Client: How can an antibody hold a site where lysines and arginines crowd around hydrophobic side chains? The target is 60S ribosomal protein L27 from Pentapetalae: MVKFLKQNKAVILLQGRYAGKKAVIIRSFDDGNRERPYGHCLVAGLKKYPSKLIRKDSAKKTAKKSRVKCFIKVVNYQHLMPTRYTLDVDLKEVATLEALSSKDKKVAALKEAKAKLEERFKTGKNRWFFTKLRF

The starting Fv is: VH: QVQLVQSGAEVKKPGASVKVSCKASGYTSDLPLMHWVRQAPGQGLEWIGYIAVYNGDTYYNQKFKNRVTMTRDTSTSTAYMELSRLRSEDTAVYYCARLTISEDEDEPSTFIWGQGTTLTVSS VL: DIQMTQSPSSLSASVGDRVTITCKASQSYDEDGNITLNWYQQKPGKAPKLLIYAASNLESGVPSRFSGSGSGTDFTLTISPVQAEDFATYYCQQQRGFTLTFGAGTKLELK

Structure prediction before any mutation:
């Protein structure tokens, strides 16, 4: 299982504020580091999922439905579940450990991650990732 | 296509334990999160908890936390729910339900239910 | 925890009627703008069947006579026109992460 926790793997968070939310692995730390001596990864995920797009909707309504809210978080391997899906949105330069070091950097990273994820959603690709789990 | 097949009806006395099985048939390796829900006669649905089948982590409704144990056997694609120290009010139909991911990335995930297992607790 | 109140607890209807069932949550779950309210149908001796997800989206294979609406704390399931196969119990269901909460149910009976 740990072998499948690679960059671009789509995962579901099992615990915490974002339990049940989908995220993508940006970077993995299989051996940990000085601050976290356990397997962990940096993920970017969706707090708020976009709405289903309808061809008849106006451009204004389509843009509004495409809006997401996202998060960037360091997650212990034990608190996430890998899926078979991938999401190859280039977030490596945006979502970094350094970006989490200050509030201003985090806000900037979230804004850019939001824009990249919204652009991917508008292409119609990766529909599973942008659809909230339902039970 | 995944189907969930549960073990047969059980009759137990108060104080005993019961272990209900839920076997997934078909292709089942994609998103192994199994819920358990029960329904007492004439009552609504009550969520018991879930198990993340891939690593065995569990999360229980606080009401059942001290009496329920969920396990799985990945080699047989089977999940189990054990309820101990049974009381007459545990008489219910017990369902398993599983989130299943389509092979097609464009298809949404589905949530499927087992057929139910009737438990009767009586002296 | 979120408590779900369904009303009515039961109702009688004839084939062809319009029926409305309501579900009220004790608080809005939707902290992040996601709607997590679903509707299920259950017939005696059968597992629940999903009808409506995210308040208003029809599940695949469900007839268009079923519709859902609402947001925040107040949600409605409408059946119009009622058919013979619709006599069953209906549950609203709220999700928080993987924690599920069900309403007490509404039994729809043939008049």
């Amino acid at each position: 299982m740990v072998k499948f926790l690679k960059q671009n793997k789509a995962v579901i968070l099992l615990q915490g504020r974002y339990a049940g939310k989908k995220a993508v692995i940006i970077r993995s730390f299989d051996d940990g580091n000085r601050e976290r001596p356990y397997g962990h990864c940096l993920v970017a995920g969706l707090k708020k999922y976009p709405s289903k797009l309808i061809r008849k909707d106006s451009a204004k309504k389509t843009a509004k439905k495409s809006r997401v809210k996202c998060f960037i978080k360091v997650v212990n391997y034990q608190h996430l579940m890998p899926t078979r899906y991938t999401l190859d949105v280039d977030l490596k330069e945006v979502a970094t450990l350094e970006a989490l070091s200050s509030k201003d950097k985090k806000v900037a990273a979230l804004k850019e991650a939001k824009a990249k994820l919204e652009e991917r959603f508008k292409t119609g690709k990766n529909r599973w990732f942008f659809t909230k789990l339902r039970f | 296509q995944v189907q969930l097949v549960q073990s047969g009806a059980e009759v137990k006395k108060p104080g005993a334990s019961v272990k209900v099985s839920c076997k997934a048939s078909g292709y089942t390796s994609d998103l192994p999160l199994m819920h358990w829900v029960r329904q007492a006669p004439g009552q609504g649905l009550e969520w018991i908890g879930y198990i993340a089948v891939y690593n065995g982590d569990t999360y229980y409704n606080q009401k059942f936390k001290n009496r329920v144990t969920m396990t799985r056997d990945t080699s047989t694609s089977t999940a189990y729910m054990e309820l101990s120290r049974l009381r007459s009010e545990d008489t219910a139909v017990y369902y398993c339900a599983r989130l299943t991911i389509s092979e097609d990335e464009d298809e949404p995930s589905t949530f499927i239910w087992g057929q139910g297992t009737t438990l009767t607790v009586s002296s | 925890d979120i408590q779900m109140t369904q009303s009515p607890s039961s109702l009688s209807a004839s084939v062809g009627d319009r029926v409305t069932i309501t579900c009220k949550a004790s608080q809005s779950y939707d902290e992040d703008g996601n709607i997590t309210l679903n509707w299920y149908q259950q017939k005696p001796g059968k597992a629940p069947k999903l009808l409506i997800y995210a308040a208003s989206n029809l599940e695949s294979g469900v007839p268009s006579r079923f519709s859902g609406s609402g947001s925040g704390t107040d949600f409605t399931l409408t059946i119009s026109p009622v058919q013979a196969e619709d006599f069953a119990t209906y549950y609203c269901q709220q999700q928080r992460g993987f924690t599920l909460t069900f309403g007490a149910g509404t039994k729809l009976e043939l008049k």

Consultant: It has to cover nonpolar surface while leaving charges paired or solvated. Every structure and outcome here is computed, with no measurement behind it. Numbering is sequential along each chain; binder residues carry VH or VL, and all others are the target's.

Client: What do VL Q95W, G97W and F98M do together?

Consultant: VL Q95 rests on F135, VL G97 grazes A19, G20 and F135, and VL F98 lies against I12, L14, G20, L133 and F135. Computed binding goes down sharply. No reliable pose emerges; two tryptophans may crowd CDR-L3, but the lost phenyl ring could also matter.

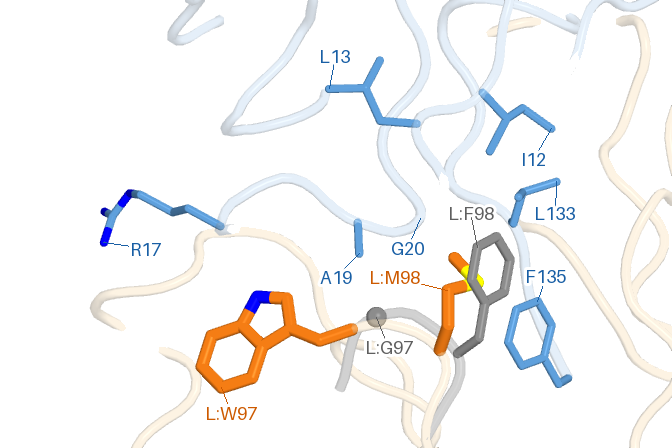
VL F98M and G97W overlaid on the earlier pose near I12, G20 and F135, with old side chains gray, new ones orange and target residues blue. Dashes in these pictures mark polar contacts in a single prediction; only those that persist from model to model count as bonds in the text.

Client: And VL F98S alone?

Consultant: This takes the ring off that same hydrophobic patch, and the calculation strongly disfavors it. The antibody's placement becomes uncertain, probably because serine is too small and polar to cover the patch.

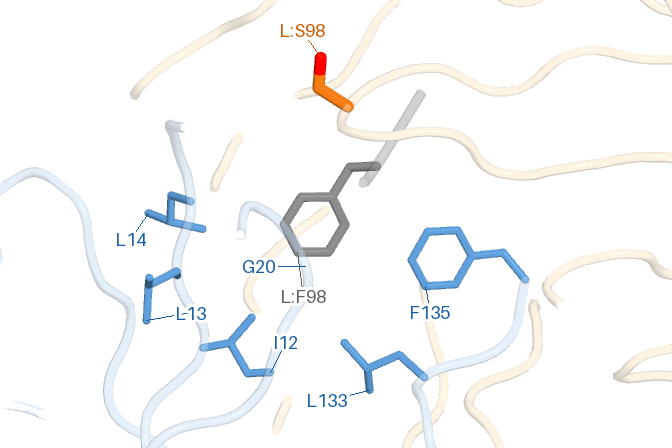
VL F98S on the earlier pose, near I12, L14, L133 and F135.

Client: What about VH D30Y, N55S and S102R?

Consultant: VH D30 has no lasting contact, VH N55 brushes L14 and Q78, and the VH S102 backbone hydrogen-bonds to R84 and Y85. The step is predicted to diminish binding greatly. Arginine might be repelled by R84, but with three mutations and no dependable pose, the cause stays open.

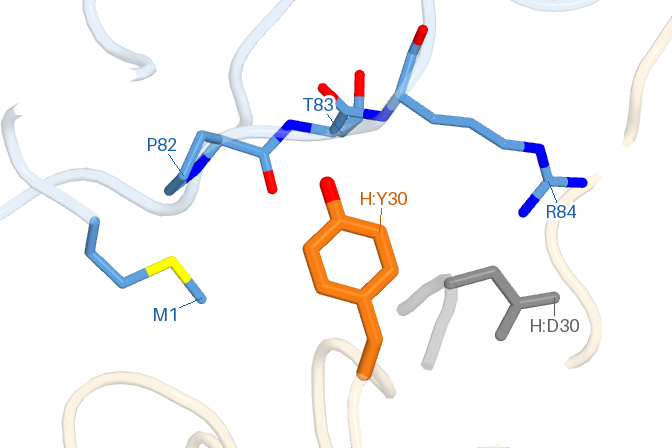
VH D30Y on the earlier pose, near P82, T83 and R84.

Client: How do VH L33Y and P108R fare?

Consultant: VH L33 lightly meets L14 and M81, while VH P108 just reaches R134. Computed binding drops steeply, leaving no trustworthy pose. Either tyrosine's bulk or a positive charge beside R134 could be responsible.

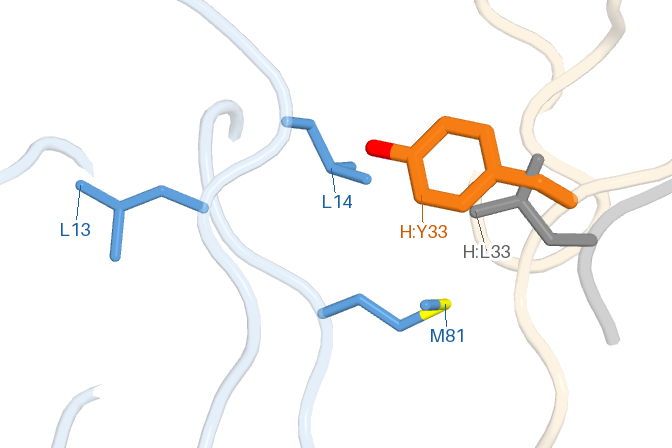
VH L33Y on the earlier pose, near L13, L14 and M81.

Client: And VH L31Y with VL G97M?

Consultant: VH L31 skims M81, and VL G97 sits at the edge of A19, G20 and F135. The pair is heavily disfavored, so the starting design remains the baseline. The pose is unresolved; both side chains grow, and there may be too little room.

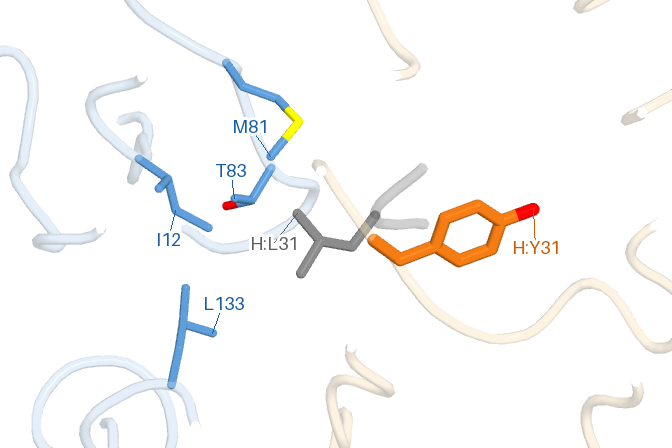
VH L31Y on the earlier pose, near I12, M81 and T83.

Client: What comes of VH P108L with VL E31Q and N38V?

Consultant: VH P108 grazes R134, VL E31 has no steady partner, and VL N38 hydrogen-bonds to the F135 backbone. Computed binding goes up greatly, making this the baseline. The pose shifts: VH L108 lies against R134 and F135, VL V38 only brushes F135, and VL Q31 stays free. VH D57 gains hydrogen bonds to Q15 and H79, while CDR-H3 gives up some contact with Y85 and L133. The new seating may explain the gain, which no single mutation can claim.

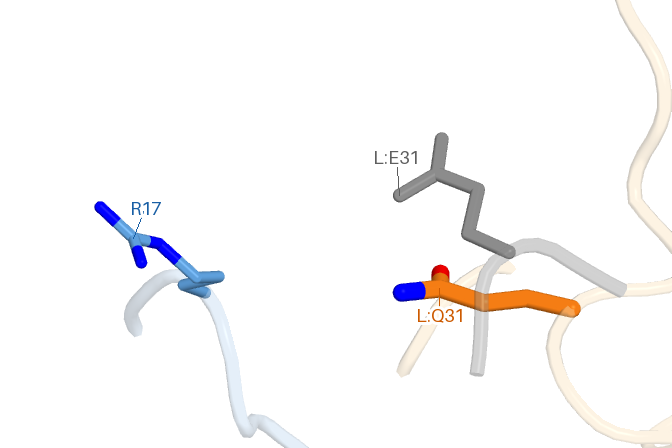
VL E31Q, shown with R17.

Client: Suppose we add VH S109D and VL Q31E?

Consultant: VH S109 bonds backbone to backbone with R134 and touches F135; VL Q31 has no regular contact. The calculation disfavors this step. VH D109 hydrogen-bonds to W128 and keeps a backbone bond to R134, but leaves F135, and VH I101 loses L133. That rearrangement of CDR-H3 may be the cost, though neither mutation is isolated here.

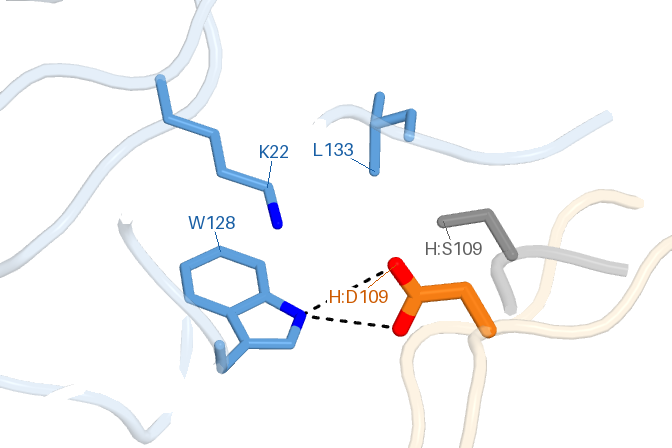
VH S109D near K22, W128 and L133, with the old binder laid onto the new pose.

Client: What of VH N55Y and E103M?

Consultant: VH N55 hydrogen-bonds to the Q78 backbone. VH E103 rests on T83 and R84, with hydrogen bonds to R84 and Y85. Computed binding goes down. The tyrosine now meets L5, and the methionine spreads over T83, R84, Y85 and W128. The added packing apparently fails to repay the lost bonds to Q78 and R84.

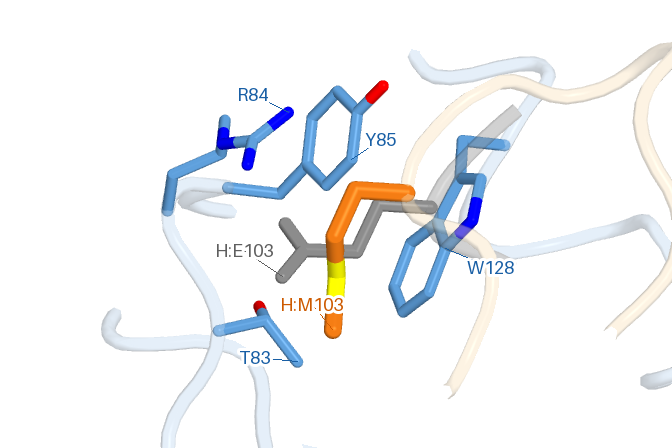
VH E103M beside T83, R84, Y85 and W128.

Client: And VH E105P with F111M?

Consultant: VH E105 lies against R127 and W128, forming a salt bridge with the arginine; VH F111 has no stable contact in this baseline. The pair is predicted to boost binding and is carried forward. VH P105 keeps both neighbors and adds T131, VH D106 takes over the salt bridge, and VH M111 stays unengaged. Proline may steady the loop, although its share is uncertain.

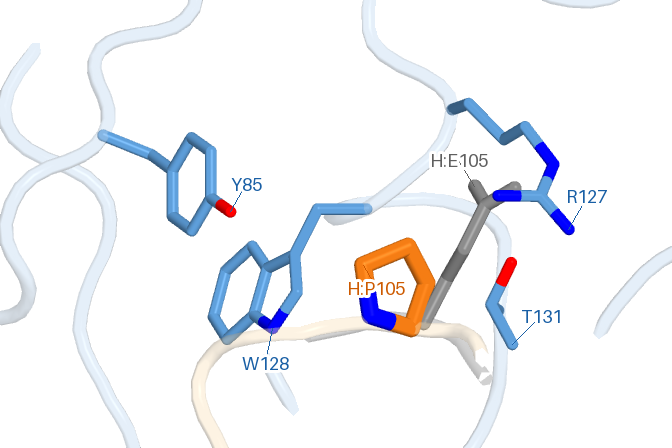
VH E105P beside R127, W128 and T131.

Client: What does VL F98D do?

Consultant: The ring now covers I12, L14, G20 and F135. Computed binding falls sharply, with no credible pose. As with serine, a small polar side chain seems unable to replace that nonpolar cover, and burying a charge would add to the penalty.

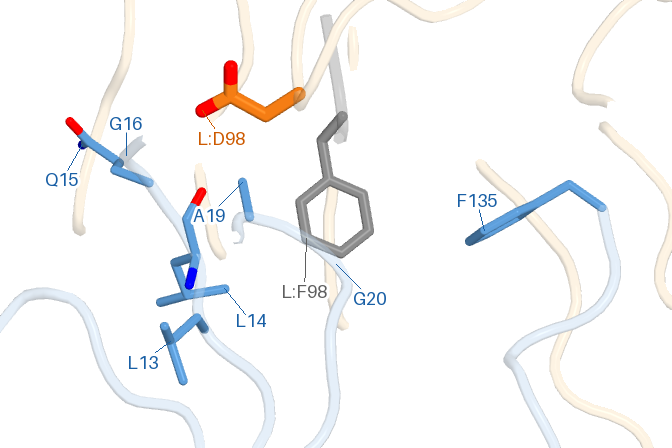
VL F98D on the earlier pose, near L14, G20 and F135.

Client: How about VH S109D by itself?

Consultant: The serine still has its backbone bond to R134 and its contact with F135. The calculation favors the mutation, and it joins the baseline. Aspartate touches both residues and hydrogen-bonds with R134, while VH M111 reaches F135 and VL F98 lets go of it. An acid plausibly suits this basic neighborhood. Its earlier appearance involves another baseline and a companion mutation, so context seems to matter.

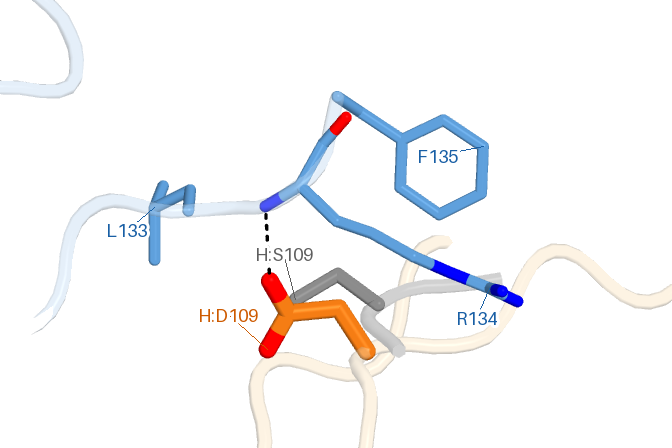
VH S109D beside L133, R134 and F135.

Client: And VL G33E with V38N?

Consultant: VL G33 skims K132, and VL V38 rests on F135. Computed binding is about unchanged, so the baseline stays. VL E33 meets K48 and bonds to K21 through its own backbone, whereas VL N38 scarcely reaches F135. Gains and losses may cancel.

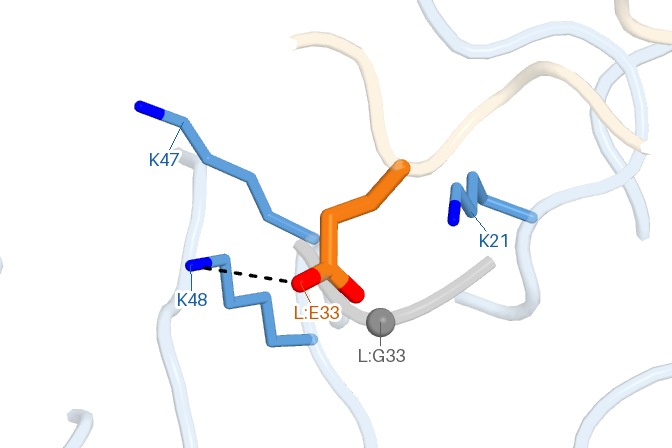
VL G33E near K21, K47 and K48, with the old binder laid onto the new pose.

Client: What follows from VH P32A and L108P with VL Q31E?

Consultant: VH L108 lies against R134; neither VH P32 nor VL Q31 holds a steady contact. Computed binding goes up, and all three are kept. VH A32 brushes M81, VH P108 grazes R134, and VL E31 remains free, which explains little. Elsewhere VH L31 gains I12 and VL Y53 gains F135, so the benefit may be indirect.

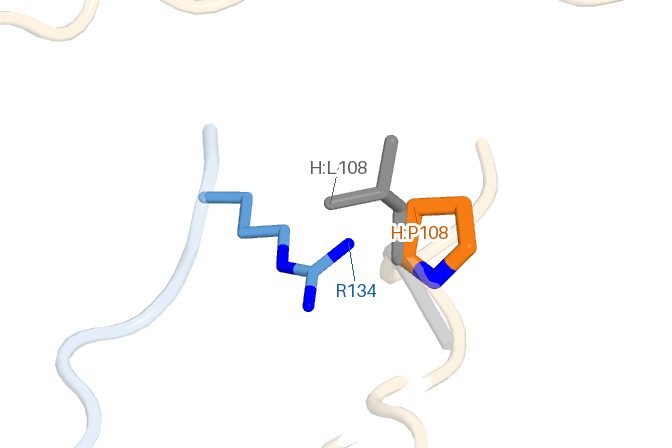
VH L108P beside R134.

Client: What about VH Y54I and T58R with VL Q95L?

Consultant: VH Y54 covers M81 and P82, the VH T58 backbone bonds to Q15, and VL Q95 just reaches F135. The calculation is essentially indifferent, and the baseline holds. Both VH replacements preserve those contacts, and VL L95 only skims L133 and F135, which probably accounts for the tie.

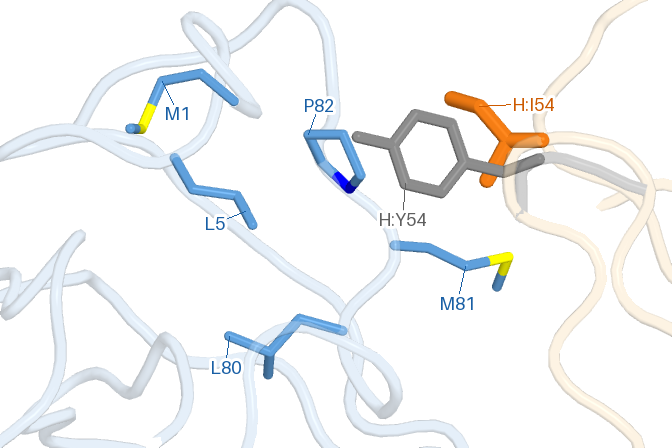
VH Y54I beside M81 and P82.

Client: Which design ranks highest overall?

Consultant: The one carrying VH P32A, E105P, S109D and F111M with VL N38V. Its modelled interface is confident, and its computed binding is far above the start's: VH: QVQLVQSGAEVKKPGASVKVSCKASGYTSDLALMHWVRQAPGQGLEWIGYIAVYNGDTYYNQKFKNRVTMTRDTSTSTAYMELSRLRSEDTAVYYCARLTISEDPDEPDTMIWGQGTTLTVSS VL: DIQMTQSPSSLSASVGDRVTITCKASQSYDEDGNITLVWYQQKPGKAPKLLIYAASNLESGVPSRFSGSGSGTDFTLTISPVQAEDFATYYCQQQRGFTLTFGAGTKLELK

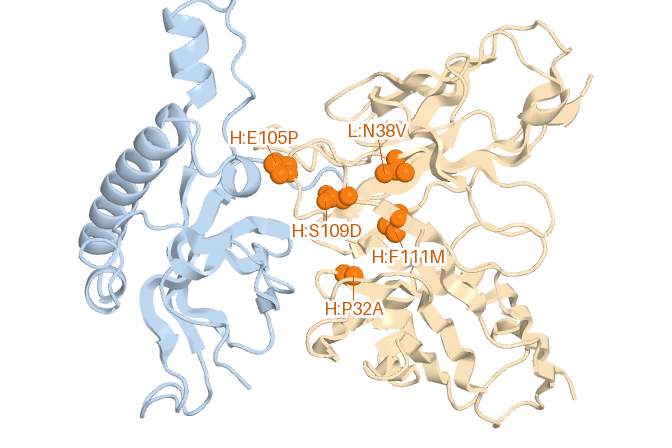
The final complex, with the target pale blue, the binder pale orange and side chains that differ from the start as orange spheres.

Client: So what does this target want from a binder?

Consultant: The predictions favor hydrophobic cover with polar bonds around it. The clearest case is phenylalanine at VL 98, over I12, L14, G20 and L133. F135 sits among largely nonpolar side chains, including VH L99 and M111 and VL V38, L50 and Y53.

Acids supply much of the polar side: VH D57 at Q15 and H79, VH E103 at R84, VH D106 at R127 and VH D109 at R134, the last favored in a loop already carrying VH P105 and M111. VH N55 holds the Q78 backbone, and VH 54 appears to accept aromatic or aliphatic cover for M81 and P82.

The calculation disfavors small polar residues at VL 98. With less certainty, since the mutations come in groups, it also argues against extra bulk at VL 97 or VH 31 and 33, arginine at VH 102 or 108, and trading the hydrogen bonds of VH 55 and 103 for packing.